# Reading a nanobody interface with elongation factor 1-beta

The target is elongation factor 1-beta.

Target sequence: MGEVIALIRVMPNGVLDDVKMKTLNNKIKETIKEPAKLARLEVKDIAFGLRAVNVTVVVPDAAGGVDPIAEKLSKIESVESAEVVDVGRI

Starting nanobody, numbered sequentially along its chain: EVQLVESGGGLVQPGGSLRLSCAASGFTIDDYRMSWVRQAPGKGLEWVSYIIGGLDITNYADSVKGRFTISRDNSKNTLYLQMNSLRAEDTASYYCARGRQFSGEPEVWGQGTLVTVSS

A model of the two together, with the target as the first chain:
């Protein structure tokens, strides 16, 4: 029984200022709950003030994978998309 | 252009030490899985160690565990392999490799640096 580690890229639905970006990051942290763990959260500049949030999660094999987490993140009000962009076992 | 350039190989006596370096350019090593892989003369490739960038998760082959240490210096964009207590069976060409951070399959390889452990 092992764990899966994944990178989920969260794209906001527009340019968020620092206050709104902090609010988004807090909502991401609140959405990721046991048995999943948030391993890393990193804001990345894309272009023209648009920023993405790179979210690294660790999920036990028995917990149904990472897709449900990406789906929950995509439903956050300020989020345009949340895609699993890299996945592996550790 | 993405490049990996290994250095630090050479001739060393059994029990000796060497430090290998892998200078990376064209990408940030902290965003990737970086690996050392070796090939002894006439043999296949043998994975030695990896480090997952950003998380500092490291792992080692049983044959080198306790003797070799993988590390990196993000300010120099350089990967290292400290090799202690070297044995004749460690003689090989050592390659630095880059893979995706979590899926990990090597995509970019350096040219290799030769380590010879001999009396």
């Amino acid at each position: 029984m092992g764990e899966v580690i994944a990178l989920i890229r969260v794209m906001p639905n527009g340019v968020l200022d620092d206050v709104k970006m902090k609010t988004l990051n807090n909502k991401i942290k609140e959405t990721i709950k046991e048995p999943a763990k948030l391993a890393r959260l990193e804001v990345k500049d894309i272009a023209f003030g648009l920023r993405a949030v790179n979210v690294t999660v660790v999920v036990p094999d028995a917990a149904g994978g990472v897709d449900p987490i990406a789906e929950k993140l995509s439903k956050i009000e300020s989020v345009e998309s949340a895609e699993v962009v890299d996945v592996g076992r550790i | 252009e993405v490049q990996l350039v290994e250095s630090g190989g050479g001739l060393v006596q059994p029990g000796g030490s060497l430090r290998l370096s892998c200078a990376a350019s064209g990408f940030t090593i902290d965003d990737y899985r970086m690996s050392w892989v070796r090939q002894a003369p006439g043999k296949g490739l043998e994975w030695v160690s990896y480090i997952i960038g950003g998380l500092d998760i490291t792992n080692y082959a049983d044959s080198v565990k306790g003797r070799f240490t993988i590390s990196r210096d993000n300010s120099k964009n350089t990967l290292y392999l400290q090799m202690n207590s070297l044995r004749a069976e460690d003689t090989a060409s050592y390659y630095c490799a880059r893979g995706r951070q979590f899926s990990g399959e090597p995509e970019v390889w350096g040219q290799g640096t030769l380590v010879t452990v001999s009396s």

Nothing here has been tested in an assay; all structures and effects on binding are a model's predictions.

## CDR2 and CDR3 at the target's strands

How does the starting nanobody fare with L55K/R100F?

Prediction: Affinity is lower. The binder's R100, in CDR3, forms a salt bridge with target D86 and a hydrogen bond to the target's V85 backbone, and phenylalanine's side chain can supply neither. In CDR2, lysine brings a positive charge to a position near target R40. Either could contribute, but the candidate has no reliable pose to inspect.

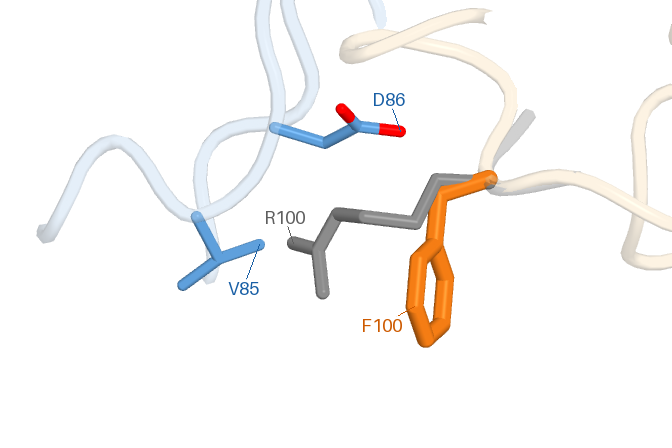
R100F overlaid on the earlier pose near target V85 and D86, with the old side chain gray, the new one orange and target residues blue. Only one of the repeated predictions is pictured each time, with dashes for its possible hydrogen bonds; the discussion ignores those that don't recur across predictions.

What does L55V/F102S do?

Prediction: The pair weakens binding. Binder L55 only grazes the target, whereas F102 in CDR3 lies against target I5, A6, L7, T56, D86 and V87. Small, polar serine probably leaves this largely nonpolar patch uncovered, though the new pose is uncertain.

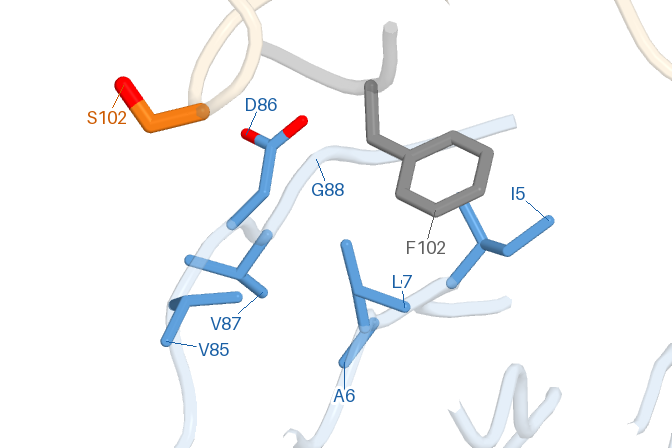
F102S overlaid on the earlier pose near target I5, L7 and V87.

And I52W/R100H?

Prediction: Binding is weaker. Tryptophan adds considerable bulk where binder I52, in CDR2, brushes target I90. Histidine is shorter than arginine and mostly neutral, making it an unlikely salt-bridge partner for target D86. The model cannot place this candidate with confidence.

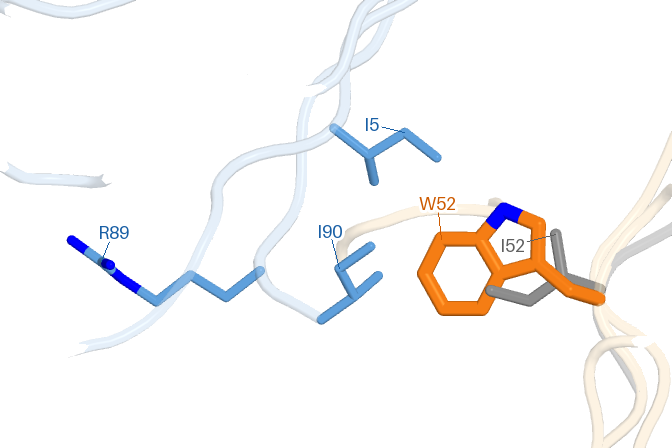
I52W overlaid on the earlier pose near target I5, R89 and I90.

What if the arginine moves along CDR3, with R100N/F102R?

Prediction: Affinity falls. No dependable pose emerges, but the chemistry suggests a double mismatch: the binder loses its charge beside target D86 and puts one against the hydrophobic target residues I5 and L7.

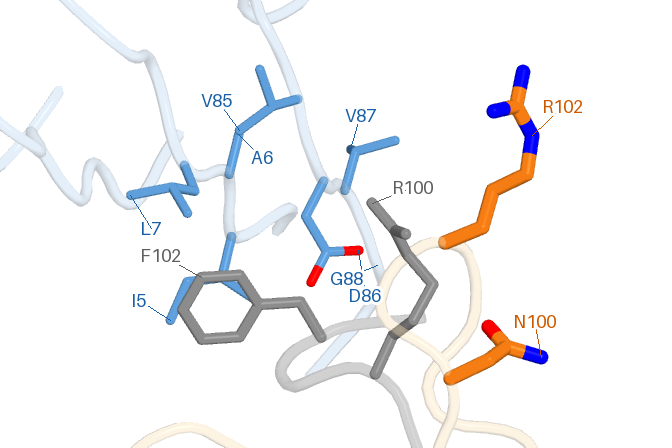
R100N/F102R overlaid on the earlier pose near target I5, L7 and D86.

How about Q101I/G104D, also in CDR3?

Prediction: These substitutions strengthen binding greatly, and the candidate becomes the best design so far. Binder Q101 had a backbone hydrogen bond to target D86; I101 instead sits lightly against target I5 and R40. Binder G104 had no lasting contact, while D104 brings a negative charge just within reach of target R89.

The larger changes occur elsewhere. Binder R33 gains a hydrogen bond to the target's R89 backbone, and binder Y50 and I57 settle against target I90. Binder D30 loses its salt bridge to target R40, and binder R100 gives up its V85 hydrogen bond and close packing with D86, keeping that salt bridge. The benefit may come from a shift toward the target's C-terminus, but neither substitution can be credited alone.

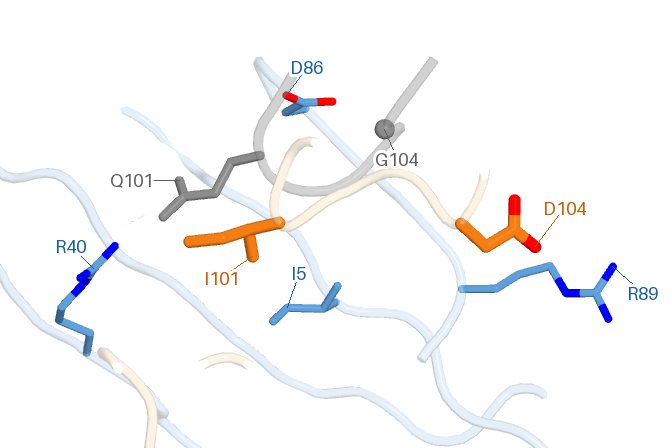
Q101I/G104D with target I5, R40, D86 and R89.

## CDR1, CDR2 and the target's C-terminus

With Q101I/G104D carried forward, what does R33Y/Y50N do?

Prediction: It weakens binding sharply. Both substitutions alter newly formed contacts: binder R33, in CDR1, with the target's R89 backbone, and binder Y50 with target I90. Tyrosine has a different reach from arginine, and asparagine offers little nonpolar surface, which may explain why no convincing pose is found.

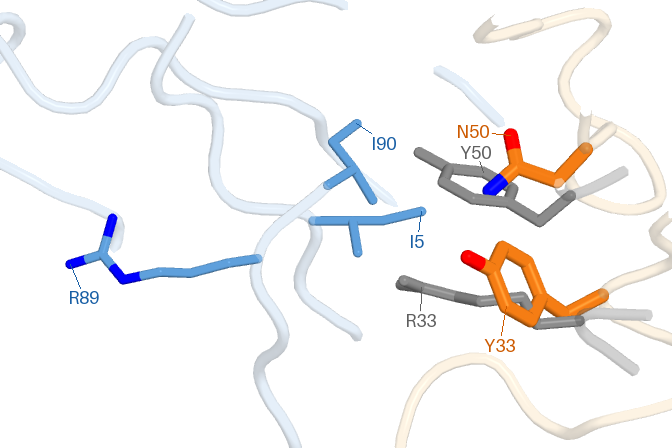
R33Y/Y50N near target I5, R89 and I90.

What happens with R33L/F102G?

Prediction: Affinity is far lower. Leucine's side chain cannot hydrogen bond to the target's R89 backbone, and glycine leaves no side chain to cover target I5 and L7. The pose is unresolved, plausibly because two separate footholds disappear together.

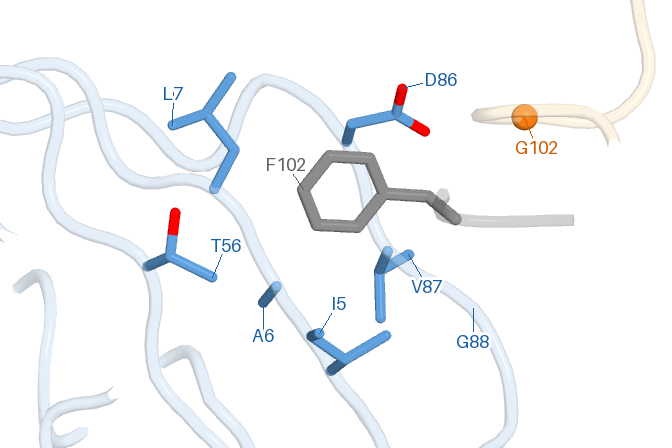
F102G overlaid on the earlier pose near target I5, A6 and L7.

How do two tyrosines in CDR2, I52Y/I57Y, compare?

Prediction: Binding is much weaker. Binder I57 rests on target I90, and binder I52 skims the same residue. Two broad rings might crowd this spot, although the modelled placement is too uncertain to show it.

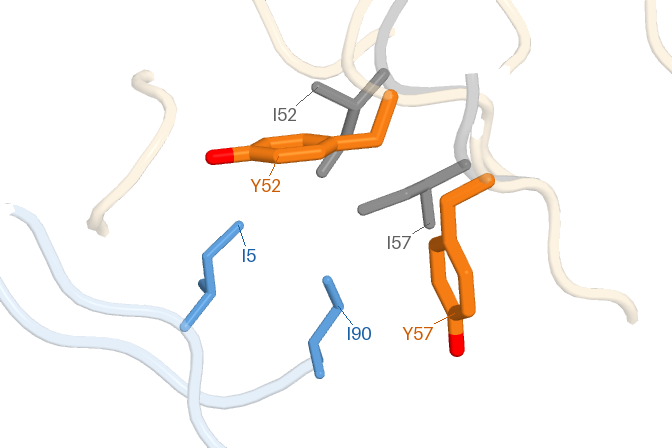
I52Y/I57Y overlaid on the earlier pose near target I5 and I90.

## The I5 and L7 patch and its surroundings

What follows from G54I/F102Y?

Prediction: Affinity drops steeply. Binder Y102 keeps the phenylalanine's packing and adds a hydrogen bond to target T56 and a backbone one with target G88. In CDR2, I54 only grazes target R40, as glycine did. Binder D31 gains a salt bridge to target R40, and binder I101 closes on target I5.

However, binder Y50 loses target I90, and binder L55 loses its packing with target R40. Those losses may outweigh the gains, or CDR2 may need glycine's flexibility. Extra hydrogen bonds do not guarantee a better design.

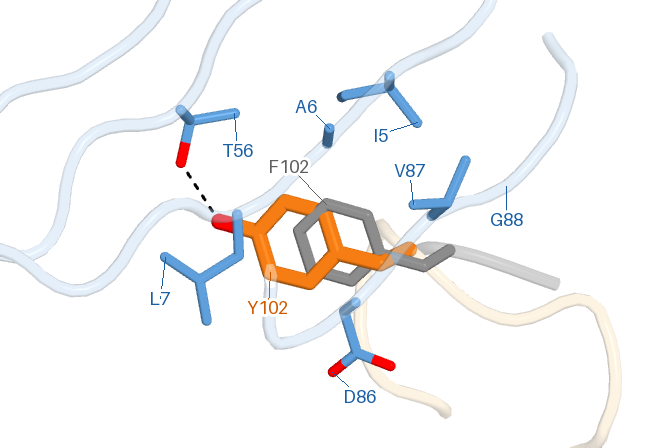
F102Y with target I5, L7, T56 and G88.

What is the effect of I101E/F102M?

Prediction: This pair weakens binding. Binder E101 forms a salt bridge with target R40, while M102 covers target I5, A6, D86 and V87 but misses L7 and T56. Binder D30, G54 and L55 find new contacts along target residues 38 to 40. Meanwhile, the binder loses its R100 bridge to D86, L55 packing on R40 and I57 contact with I90, apparently an unfavorable trade.

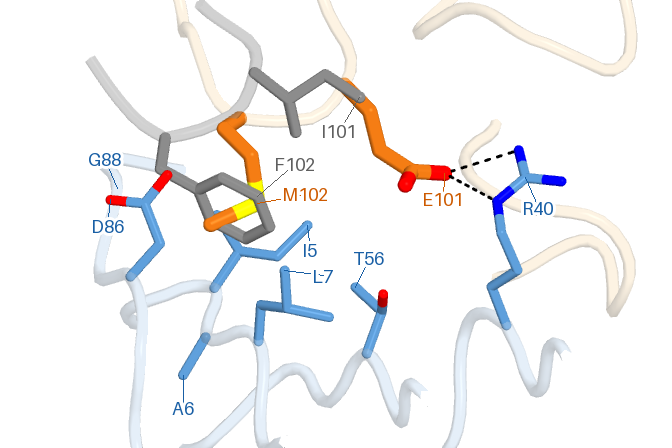
I101E/F102M with target I5, L7, R40 and D86.

Where does I52W/F102L land?

Prediction: Affinity is much lower, and the pose is unreliable. Leucine stays hydrophobic but lacks the flat ring that spans target I5, L7 and T56. Tryptophan again adds bulk beside target I90, so the cause could lie at either site.

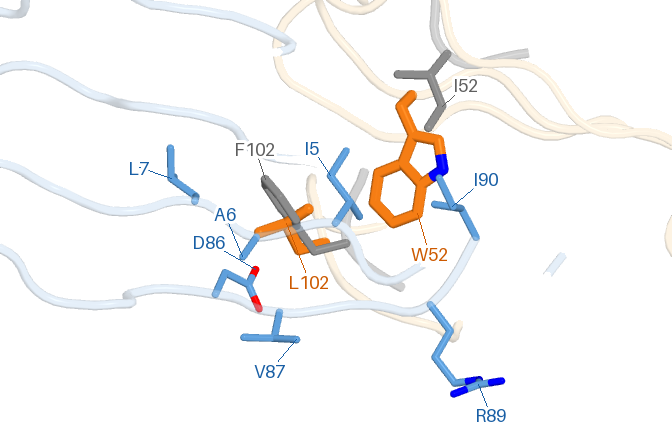
I52W/F102L near target I5, L7 and I90.

What about I52F/I101F?

Prediction: The substitutions weaken binding greatly. Both binder isoleucines make only light contact, I52 with target I90 and I101 with target I5 and R40. The model finds no trustworthy arrangement with rings there, so light contact need not mean spare room.

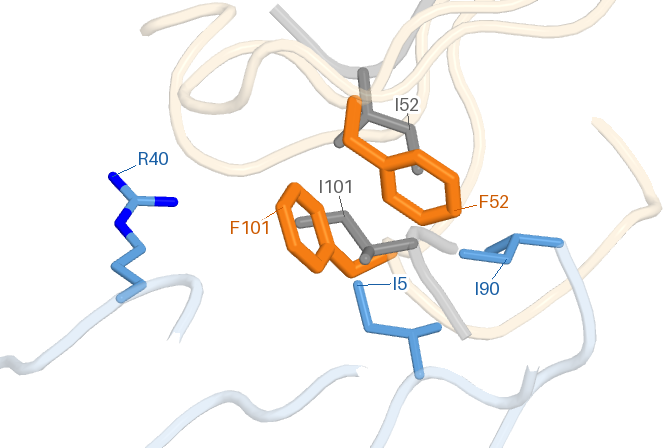
I52F/I101F near target I5, R40 and I90.

How does L55T/F102V fare?

Prediction: Binding is far weaker. In the best design so far, binder L55 leans on target R40, and F102 covers the patch around target I5 and L7. The shorter replacements probably reach less of each surface, though their placement remains in doubt.

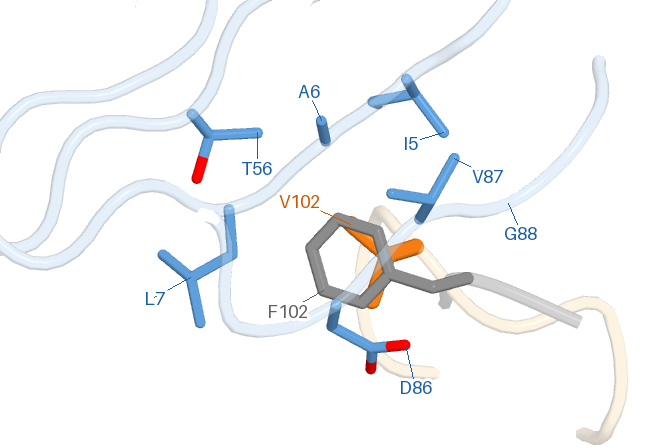
F102V near target I5, L7 and T56.

## Around target I90 and D86

What does Y50M/I101N bring?

Prediction: A large fall in affinity. Binder M50 still contacts target I90. N101 leaves target I5 and R40 to lie against D86, forming a backbone hydrogen bond as the original glutamine did. The contacts do not clearly explain a loss this large.

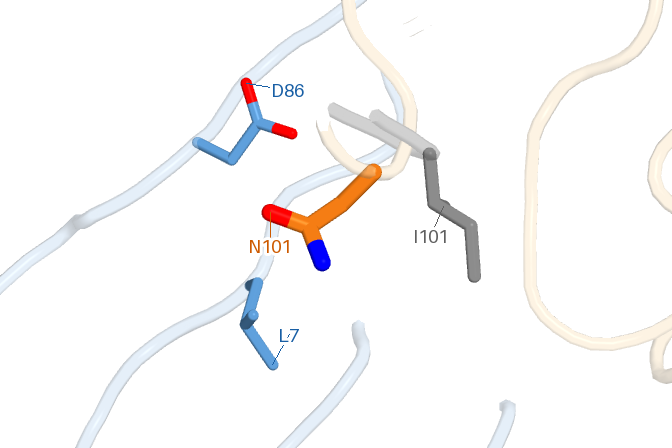
I101N near target L7 and D86, with the earlier binder overlaid on the new pose.

And I52P/L55T, both in CDR2?

Prediction: Binding weakens markedly. Proline constrains the binder's backbone near target I90, and threonine offers target R40 less surface than leucine. A distorted loop is plausible, but there is no firm pose to confirm it.

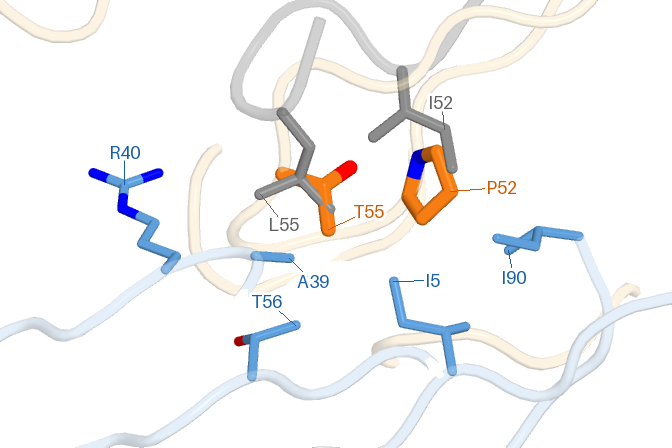
I52P/L55T near target I5, R40 and I90.

What does I57L/N59D do in the same region?

Prediction: Affinity is higher, making this the best design so far. Binder I57 pressed on target I90; L57 spreads lighter contact across target I5, V58 and I90. Binder N59 had no persistent partner, and D59 just reaches target M1. Farther away, binder D104 now lies snugly against target R89. A subtle reseating may help, but these modest changes do not reveal which substitution matters.

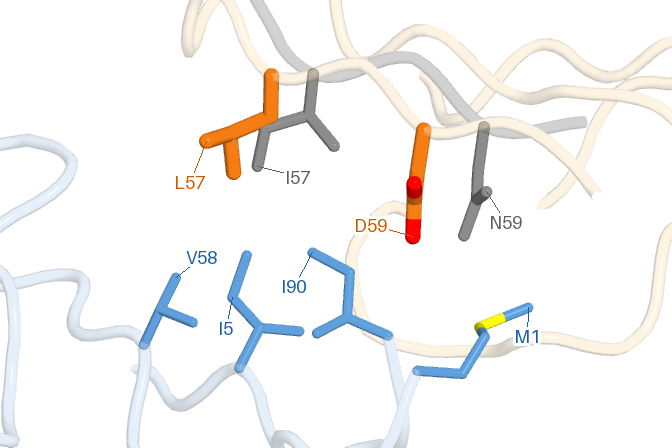
I57L/N59D with target M1, I5, V58 and I90.

With I57L/N59D also carried forward, how does R33N/I52M fare?

Prediction: Affinity is far lower, with no well-defined pose. Binder R33 both bonds to the target's R89 backbone and lies along target I90, and asparagine is probably too short to do both. Methionine also changes the shape of binder position 52, beside target I5 and I90.

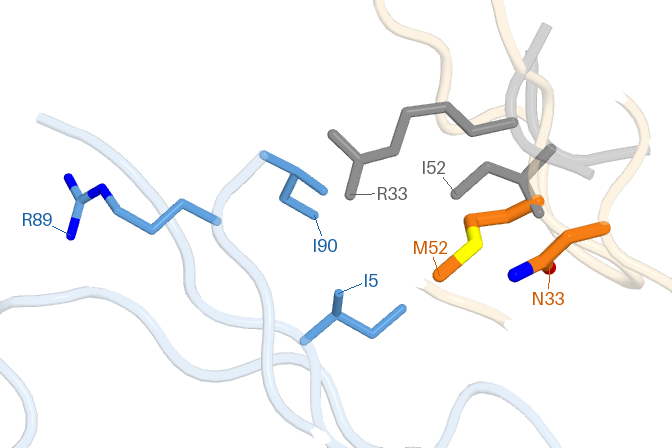
R33N/I52M near target I5, R89 and I90.

What about the conservative pair Y50F/R100K?

Prediction: It weakens binding considerably. Binder F50 keeps its contact with target I90, but K100 holds no steady contact, so the salt bridge to target D86 disappears. Binder D104 also loses its packing with target R89, although binder F102 gains V87. Arginine's reach and geometry may matter beyond its charge, but the missing tyrosine hydroxyl could also contribute.

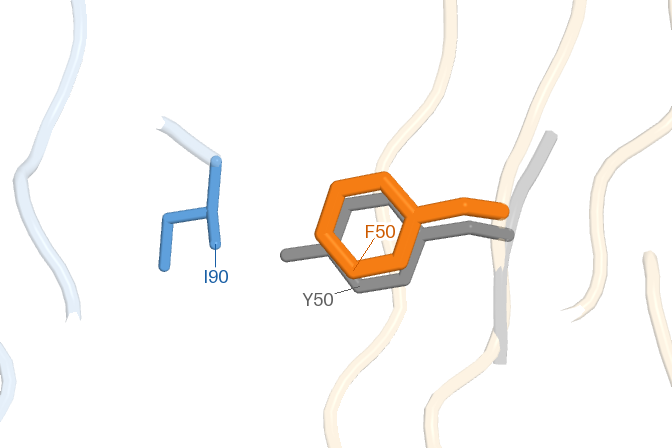
Y50F beside target I90.

## The whole interface

The overall best design carries I57L/N59D/Q101I/G104D. Its predicted affinity is far higher than the starting nanobody's, and its interface is modelled with moderate confidence.

Final sequence: EVQLVESGGGLVQPGGSLRLSCAASGFTIDDYRMSWVRQAPGKGLEWVSYIIGGLDLTDYADSVKGRFTISRDNSKNTLYLQMNSLRAEDTASYYCARGRIFSDEPEVWGQGTLVTVSS

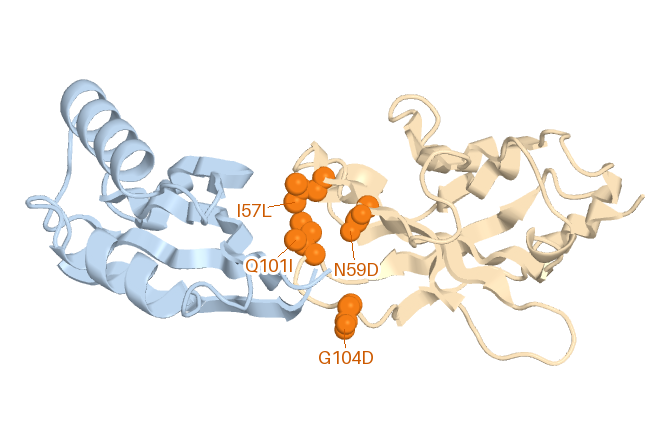
The final complex, with the target pale blue, the binder pale orange and side chains that differ from the start as orange spheres.

## What this target wants from a binder

The predictions favor phenylalanine at binder position 102, covering target I5, A6, L7, T56 and D86. They also favor complementary charges nearby: binder R100 bridges to target D86, and binder D104 to target R89. At the target's C-terminus, binder R33 bonds to the R89 backbone and joins the aromatic Y50 against I90, while binder L55 supplies a nonpolar contact with target R40.

Around these positions, the model prefers aliphatic side chains at binder 52, 57 and 101, with I101/D104 and L57/D59 each supported as a pair. It argues against rings at 52, smaller or charged residues at 102, replacing either arginine, and gaining polar contacts at the cost of packing on target I90. Every candidate changes two residues, so these single-position preferences remain inferences.